Side-chain swaps in a minibinder against an ESAT-6-like protein

Target, an ESAT-6-like protein from Actinomycetota: MTHFTVDSEQVLAANSTIQATINRLQTEVDNLHTNLQGLQNSWQGVAATSFQELVGRWRITATTVQQQLGEVSIALAHAAKQYAEIEQANVRLFL

Starting binder, 82 residues: SEKAEKNAKLAKIAYELAKKLESLTAKKAKLIKAIEKVVKAVGSERAEKLLKRLKAKFKEFVEESNEDIEALIEYIEELLSQ

Predicted structure:
């Protein structure tokens, strides 16, 4: 089974894009939370309270998803480093 | 009527924020699909294990969030129709 065909530089580039996207999505979540806080100062009643609680639960779960996305990204970075080290060792063998 | 008009404006803003929550969820789904392709290409056992955990957690997140968001959107729409 030959699954070692991925260039370590391609993995690093993909992972960098993934991390940037993770950070951008987190910024969008933070901006949404700020807008919600502004709305909560003006909007009152049961509907407003229910909405705030929903957004709070959504943010907590979304944060967990963000953390696990980060963990996958770290594992990809480690795999890329291992492949790069193997690639360099192979080059030295044939010099 | 002034109070009702202010409440309608605030409810419309809350509706748009709820739609943005749905959009952010969809963006995360697309990101996870892209990550899955990279993880499969790399073949890292650790990345595959972590991805499996992430997909399970995301599925729970989507199922819980969509029901709550839909219920809230319907409630806001009801308020706006009054």
């Amino acid at each position: 089974m030959t699954h070692f065909t991925v260039d370590s530089e391609q993995v690093l580039a993909a992972n960098s894009t993934i991390q940037a996207t993770i950070n951008r999505l987190q910024t969008e979540v933070d901006n949404l939370h700020t807008n919600l806080q502004g709305l909560q100062n003006s909007w009152q009643g049961v509907a407003a309270t229910s909405f705030q609680e929903l957004v709070g639960r959504w943010r907590i779960t979304a944060t967990t998803v963000q953390q696990q996305l980060g963990e996958v990204s770290i594992a990809l970075a480690h795999a890329a480093k291992q492949y790069a080290e193997i690639e360099q060792a192979n080059v030295r063998l044939f010099l | 009527s002034e109070k009702a008009e202010k409440n309608a404006k605030l409810a419309k803003i809350a509706y748009e924020l709820a739609k943005k929550l749905e959009s952010l969820t969809a963006k995360k789904a697309k990101l996870i699909k892209a990550i899955e392709k990279v993880v499969k290409a790399v073949g890292s056992e650790r990345a595959e294990k972590l991805l499996k955990r992430l997909k399970a957690k995301f599925k729970e997140f989507v199922e819980e969030s969509n029901e709550d968001i839909e219920a809230l959107i319907e409630y806001i729409e009801e308020l706006l129709s009054q």

The site is a long, mostly helical surface. Its nonpolar residues include I18, L25, L32, F51, L54, W58, V65, L69 and L76, with charged E28, R57 and E71 among them. The binder lays two helices along it. All structures and binding outcomes here come from computation, not measurement. The starting binder is the first lead, and swaps always refer to binder positions.

1. L54F changes a helix 2 leucine that rests against target V65, Q68 and L69. Flag on this swap: possible large affinity loss. The candidate cannot be placed on the target with confidence, which suggests that the aromatic ring is too bulky for the space leucine fills.

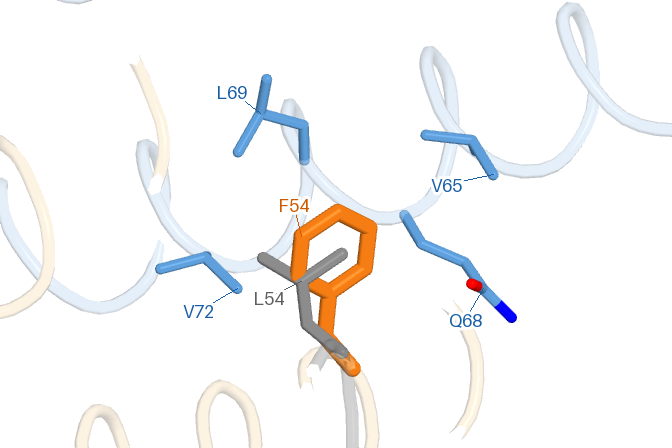
L54F beside target V65, Q68, L69 and V72, with the old side chain gray, the new one orange and target residues blue. Dashes in these pictures mark polar contacts in a single prediction; the text goes by what most predictions agree on, which may be fewer bonds.

2. K20I replaces a helix 1 lysine with no consistent target contact. In the event of this swap, affinity will probably decrease. The modelled binding position becomes uncertain, so contacts offer no explanation, and the lead is unchanged.

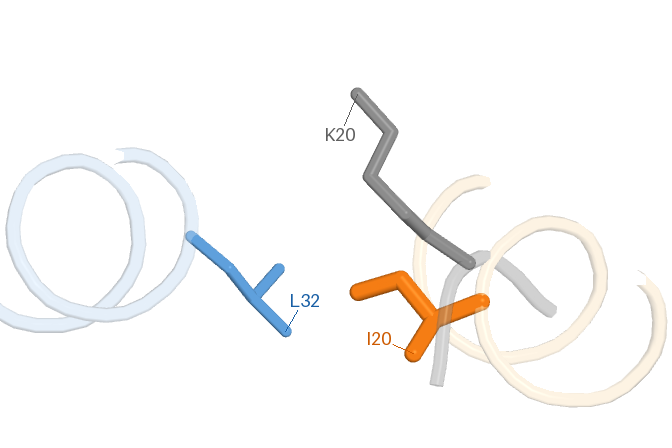
K20I, overlaid on the earlier design's pose, near target L32.

3. Y75K replaces a helix 2 tyrosine lying against target A47. When it is introduced, predicted binding improves, and the candidate becomes the current lead. The lysine has no stable contact in this model, leaving the gain unexplained, though a flexible, charged side chain may suit the position better than a ring.

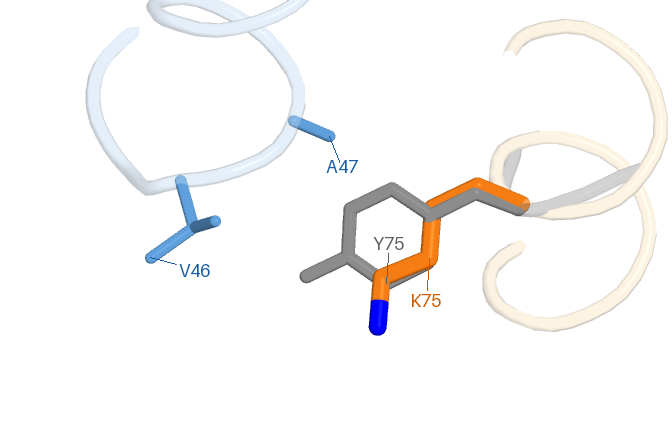
Y75K near target V46 and A47.

4. K28Y alters a helix 1 lysine that only grazes target L25, A62 and Q66. Flag on K28Y: possible large affinity gain, and the swap is carried forward. The tyrosine sits against target L25, V65, Q66 and L69 and hydrogen-bonds to Q66. Binder I35 also reaches target V72 and L76. The ring probably fills a nonpolar space that lysine used poorly.

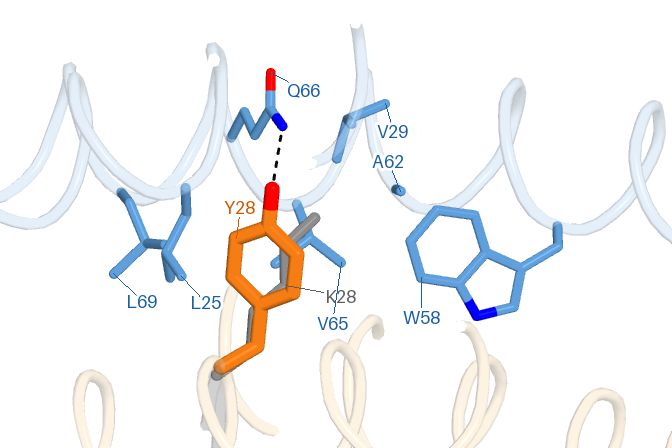
K28Y among target L25, V29, W58, A62, V65, Q66 and L69.

5. E64D shortens a helix 2 glutamate that forms a salt bridge with target R57. With this swap, affinity will probably stay put, and it is not kept. Aspartate loses the bridge, which therefore seems dispensable, perhaps because binder D68 can pair with the same arginine.

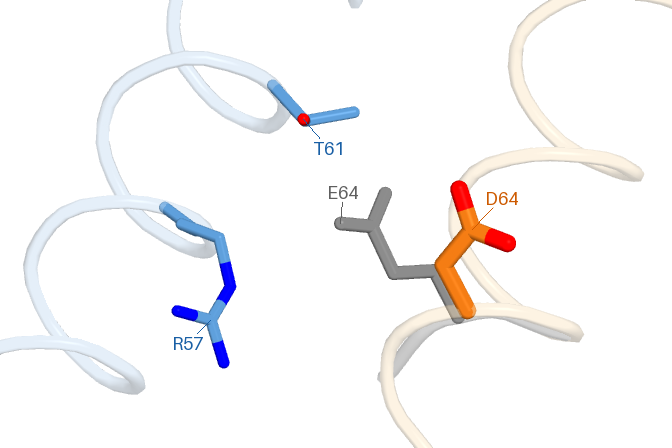
E64D near target R57 and T61.

6. L50Q puts an amide in place of a helix 2 leucine touching target E71 and V72. Introduced into the current lead, it leaves predicted binding essentially unchanged and is set aside. Glutamine keeps both contacts while packing shifts elsewhere, so the position apparently tolerates some polarity.

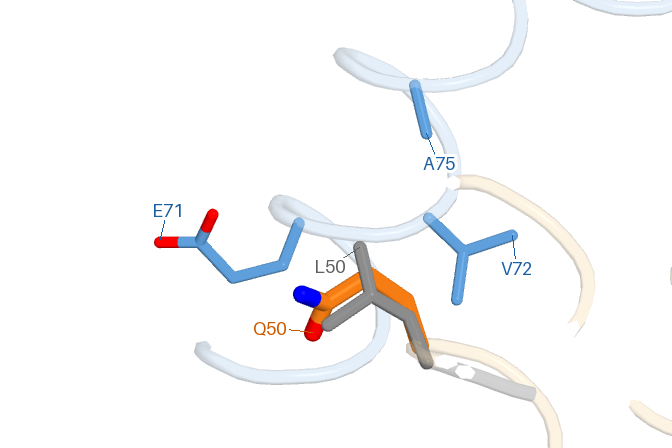
L50Q beside target E71, V72 and A75.

7. I69V trims one carbon from a helix 2 isoleucine in contact with target L54. Flag on I69V: possible large affinity loss, so isoleucine stays. Valine still touches that leucine, but distant binder I35 loses target V72 and L76. Looser packing might shift the helices, although the local contacts do not account for so large an effect.

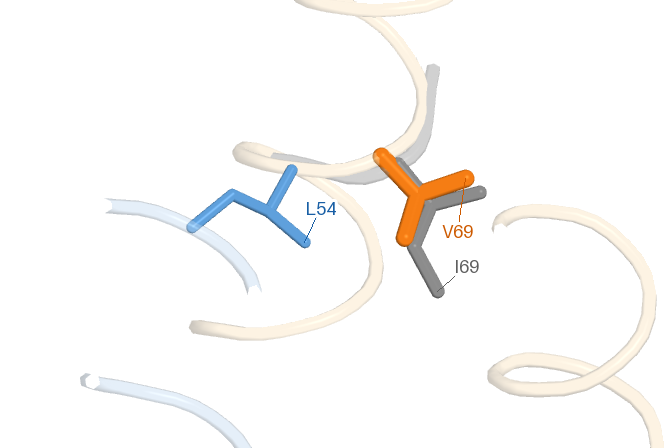
I69V beside target L54.

8. V42T adds a hydroxyl near the end of helix 1, where valine meets target V11, L76 and Y83 and makes a backbone hydrogen bond to Y83. Affinity will probably hold steady, and the lead stands. Threonine keeps V11 and the hydrogen bond but gives up packing with L76 and Y83. Its similar shape may be sufficient here.

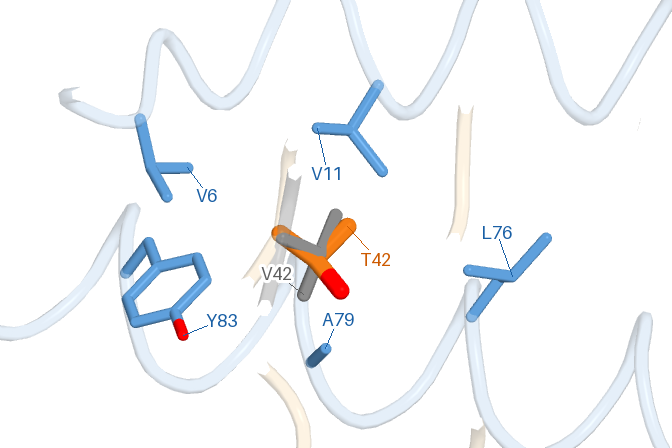
V42T among target V6, V11, L76, A79 and Y83.

9. L51I moves the branch point of a helix 2 leucine that just brushes target V72. When it enters the current lead, predicted binding weakens, and the candidate is dropped. Isoleucine contacts V72 more fully, but binder Y28, L31 and I35 lose target L69, I18 and V72, respectively. Other contacts form, yet branching near the backbone may disturb the wider fit.

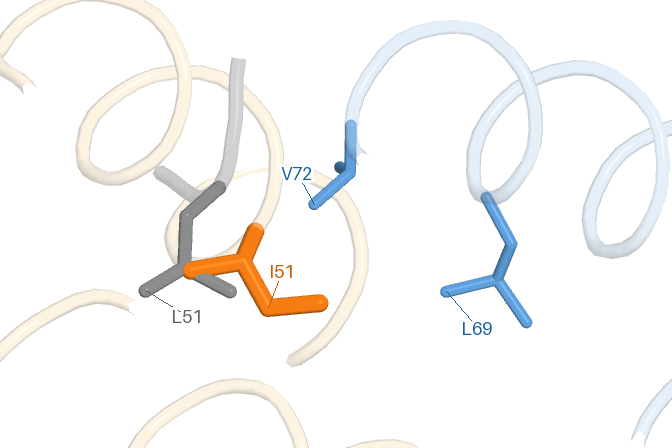
L51I near target L69 and V72.

10. S65G removes a helix 2 serine side chain in marginal contact with target W58. Flag on S65G: possible no-op for affinity, and serine is retained. Glycine makes no lasting contact, suggesting that the serine contributes little at this stage.

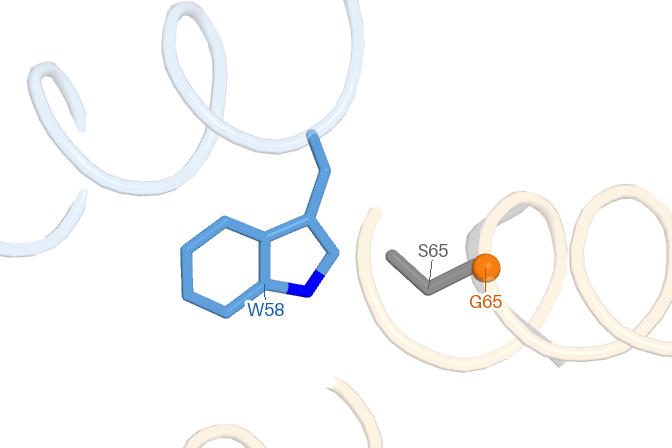
S65G near target W58.

11. I13Q makes a helix 1 residue polar where isoleucine leans on target L39. In this event, affinity will probably increase, and the candidate takes the lead. Glutamine still touches L39, so the contacts do not explain the gain. A partly exposed position may favor a polar, helix-friendly residue.

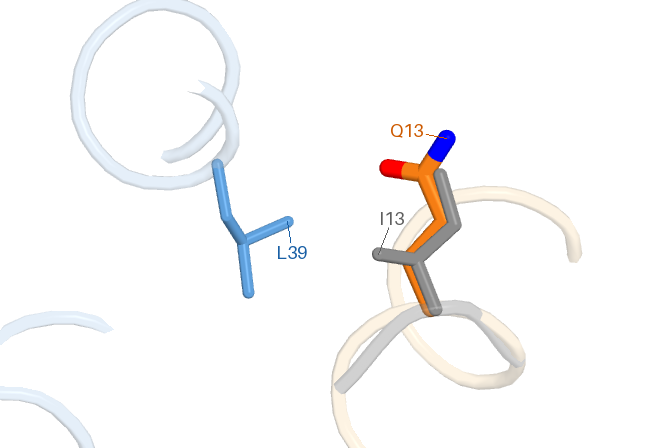
I13Q beside target L39.

12. L17I changes a helix 1 leucine nestled against target L32, N35, L36 and F51. When it is introduced, modelled binding improves, and the swap is kept. Isoleucine holds all of these except L32. Binder I35, A47 and K57 gain target S73, L76 and Q68, respectively, while binder L54 and D68 lose contacts. A small reseating of the binder may be responsible.

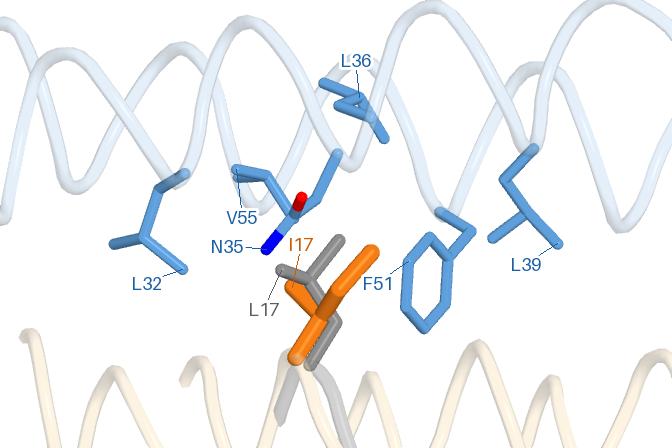
L17I among target L32, N35, L36, L39, F51 and V55.

13. A34S adds a hydroxyl to a helix 1 alanine that scarcely reaches target I18. Flag on A34S: possible no-op for affinity, so the lead is unchanged. Serine is equally remote, which probably explains why either small residue serves.

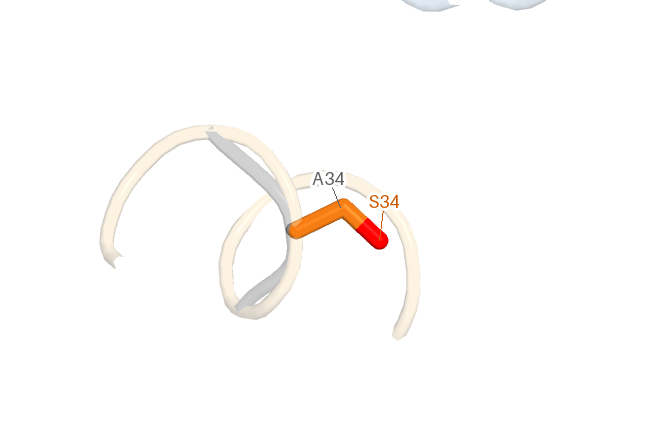
A34S, with no target residue close enough to draw.

14. F61N replaces a helix 2 phenylalanine packed against target W58, T61, A62 and V65. In the event of F61N, affinity will probably fall sharply, and the candidate is discarded. Asparagine retains only T61, and binder R53 loses its salt bridge to target E71. The small amide likely leaves a nonpolar patch uncovered.

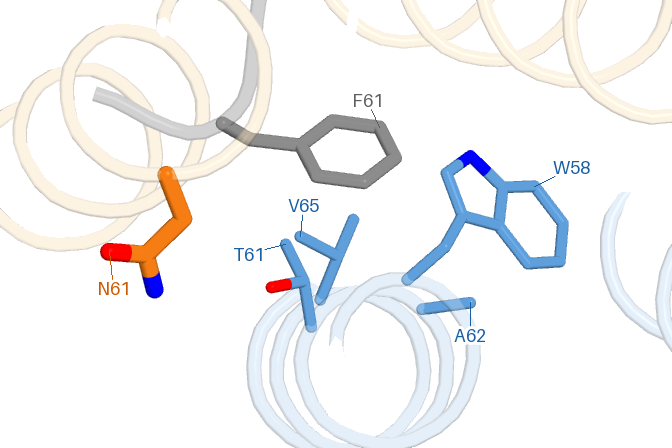
F61N against target W58, T61, A62 and V65.

15. Q13N shortens the helix 1 glutamine, which now only skims target L39. When it is introduced, predicted binding is essentially unchanged, and glutamine stays. Asparagine makes the same faint contact. Polarity thus seems to matter more here than length or helix preference.

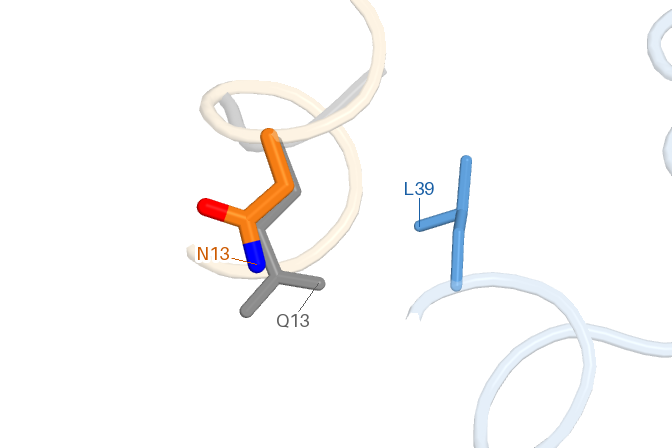
Q13N near target L39.

16. K57R exchanges a helix 2 lysine lying along target T64 and Q68. Flag on K57R: possible no-op for affinity, and it is not adopted. Arginine hydrogen-bonds to T64 and keeps Q68, but binder R53 loses target Q68 and its bridge to E71. The gains and losses may cancel.

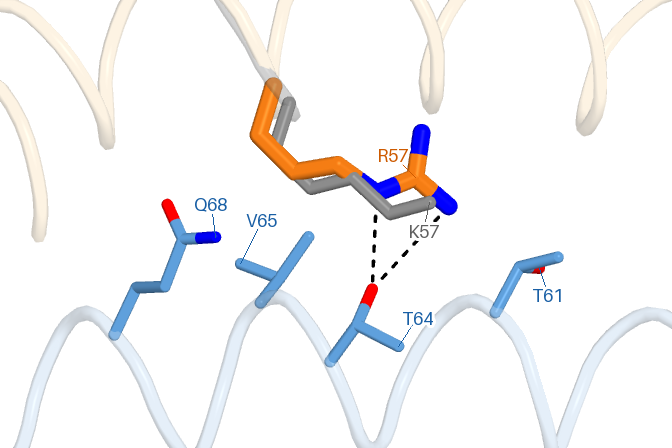
K57R near target T61, T64, V65 and Q68.

The best design carries I13Q+L17I+K28Y+Y75K: SEKAEKNAKLAKQAYEIAKKLESLTAKYAKLIKAIEKVVKAVGSERAEKLLKRLKAKFKEFVEESNEDIEALIEKIEELLSQ

It is predicted to bind far better than the start, with a confidently modelled interface. In this model, binder K20 forms a salt bridge with target E28, and binder K75 lies against target A47, S50 and F51, contacts that may bear on the earlier outcomes at those positions. Binder Y28 keeps target L25 and L69, but its hydrogen bond to Q66 is absent.

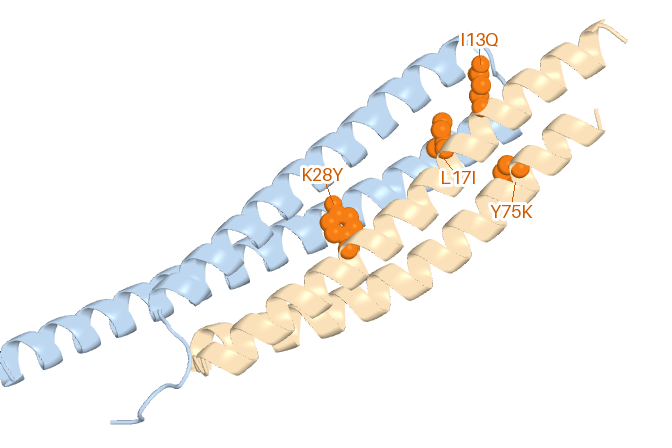
The final complex, with the target pale blue, the binder pale orange and side chains that differ from the start as orange spheres.

For this target, the predictions favor closely fitted nonpolar packing along both binder helices. They call for aromatic rings at binder 28, facing target L25 and L69, and at binder 61, facing target W58 and V65. Aliphatic shape matters too: isoleucine is preferred at binder 17 and 69, and leucine at 51 and 54. Binder L21, L24, L31, I35 and L72 extend the modelled interface but remain untested.

Elsewhere on the binder, the predictions favor an amide at 13 and lysine at 20 and 75, and they tolerate the swaps tried at 34, 42, 50, 57, 64 and 65. They argue against a ring at 54, a small polar residue at 61, valine at 69 and isoleucine at 20 or 51. One extra contact or hydrogen bond is a poor guide to predicted affinity unless the rest of the interface holds.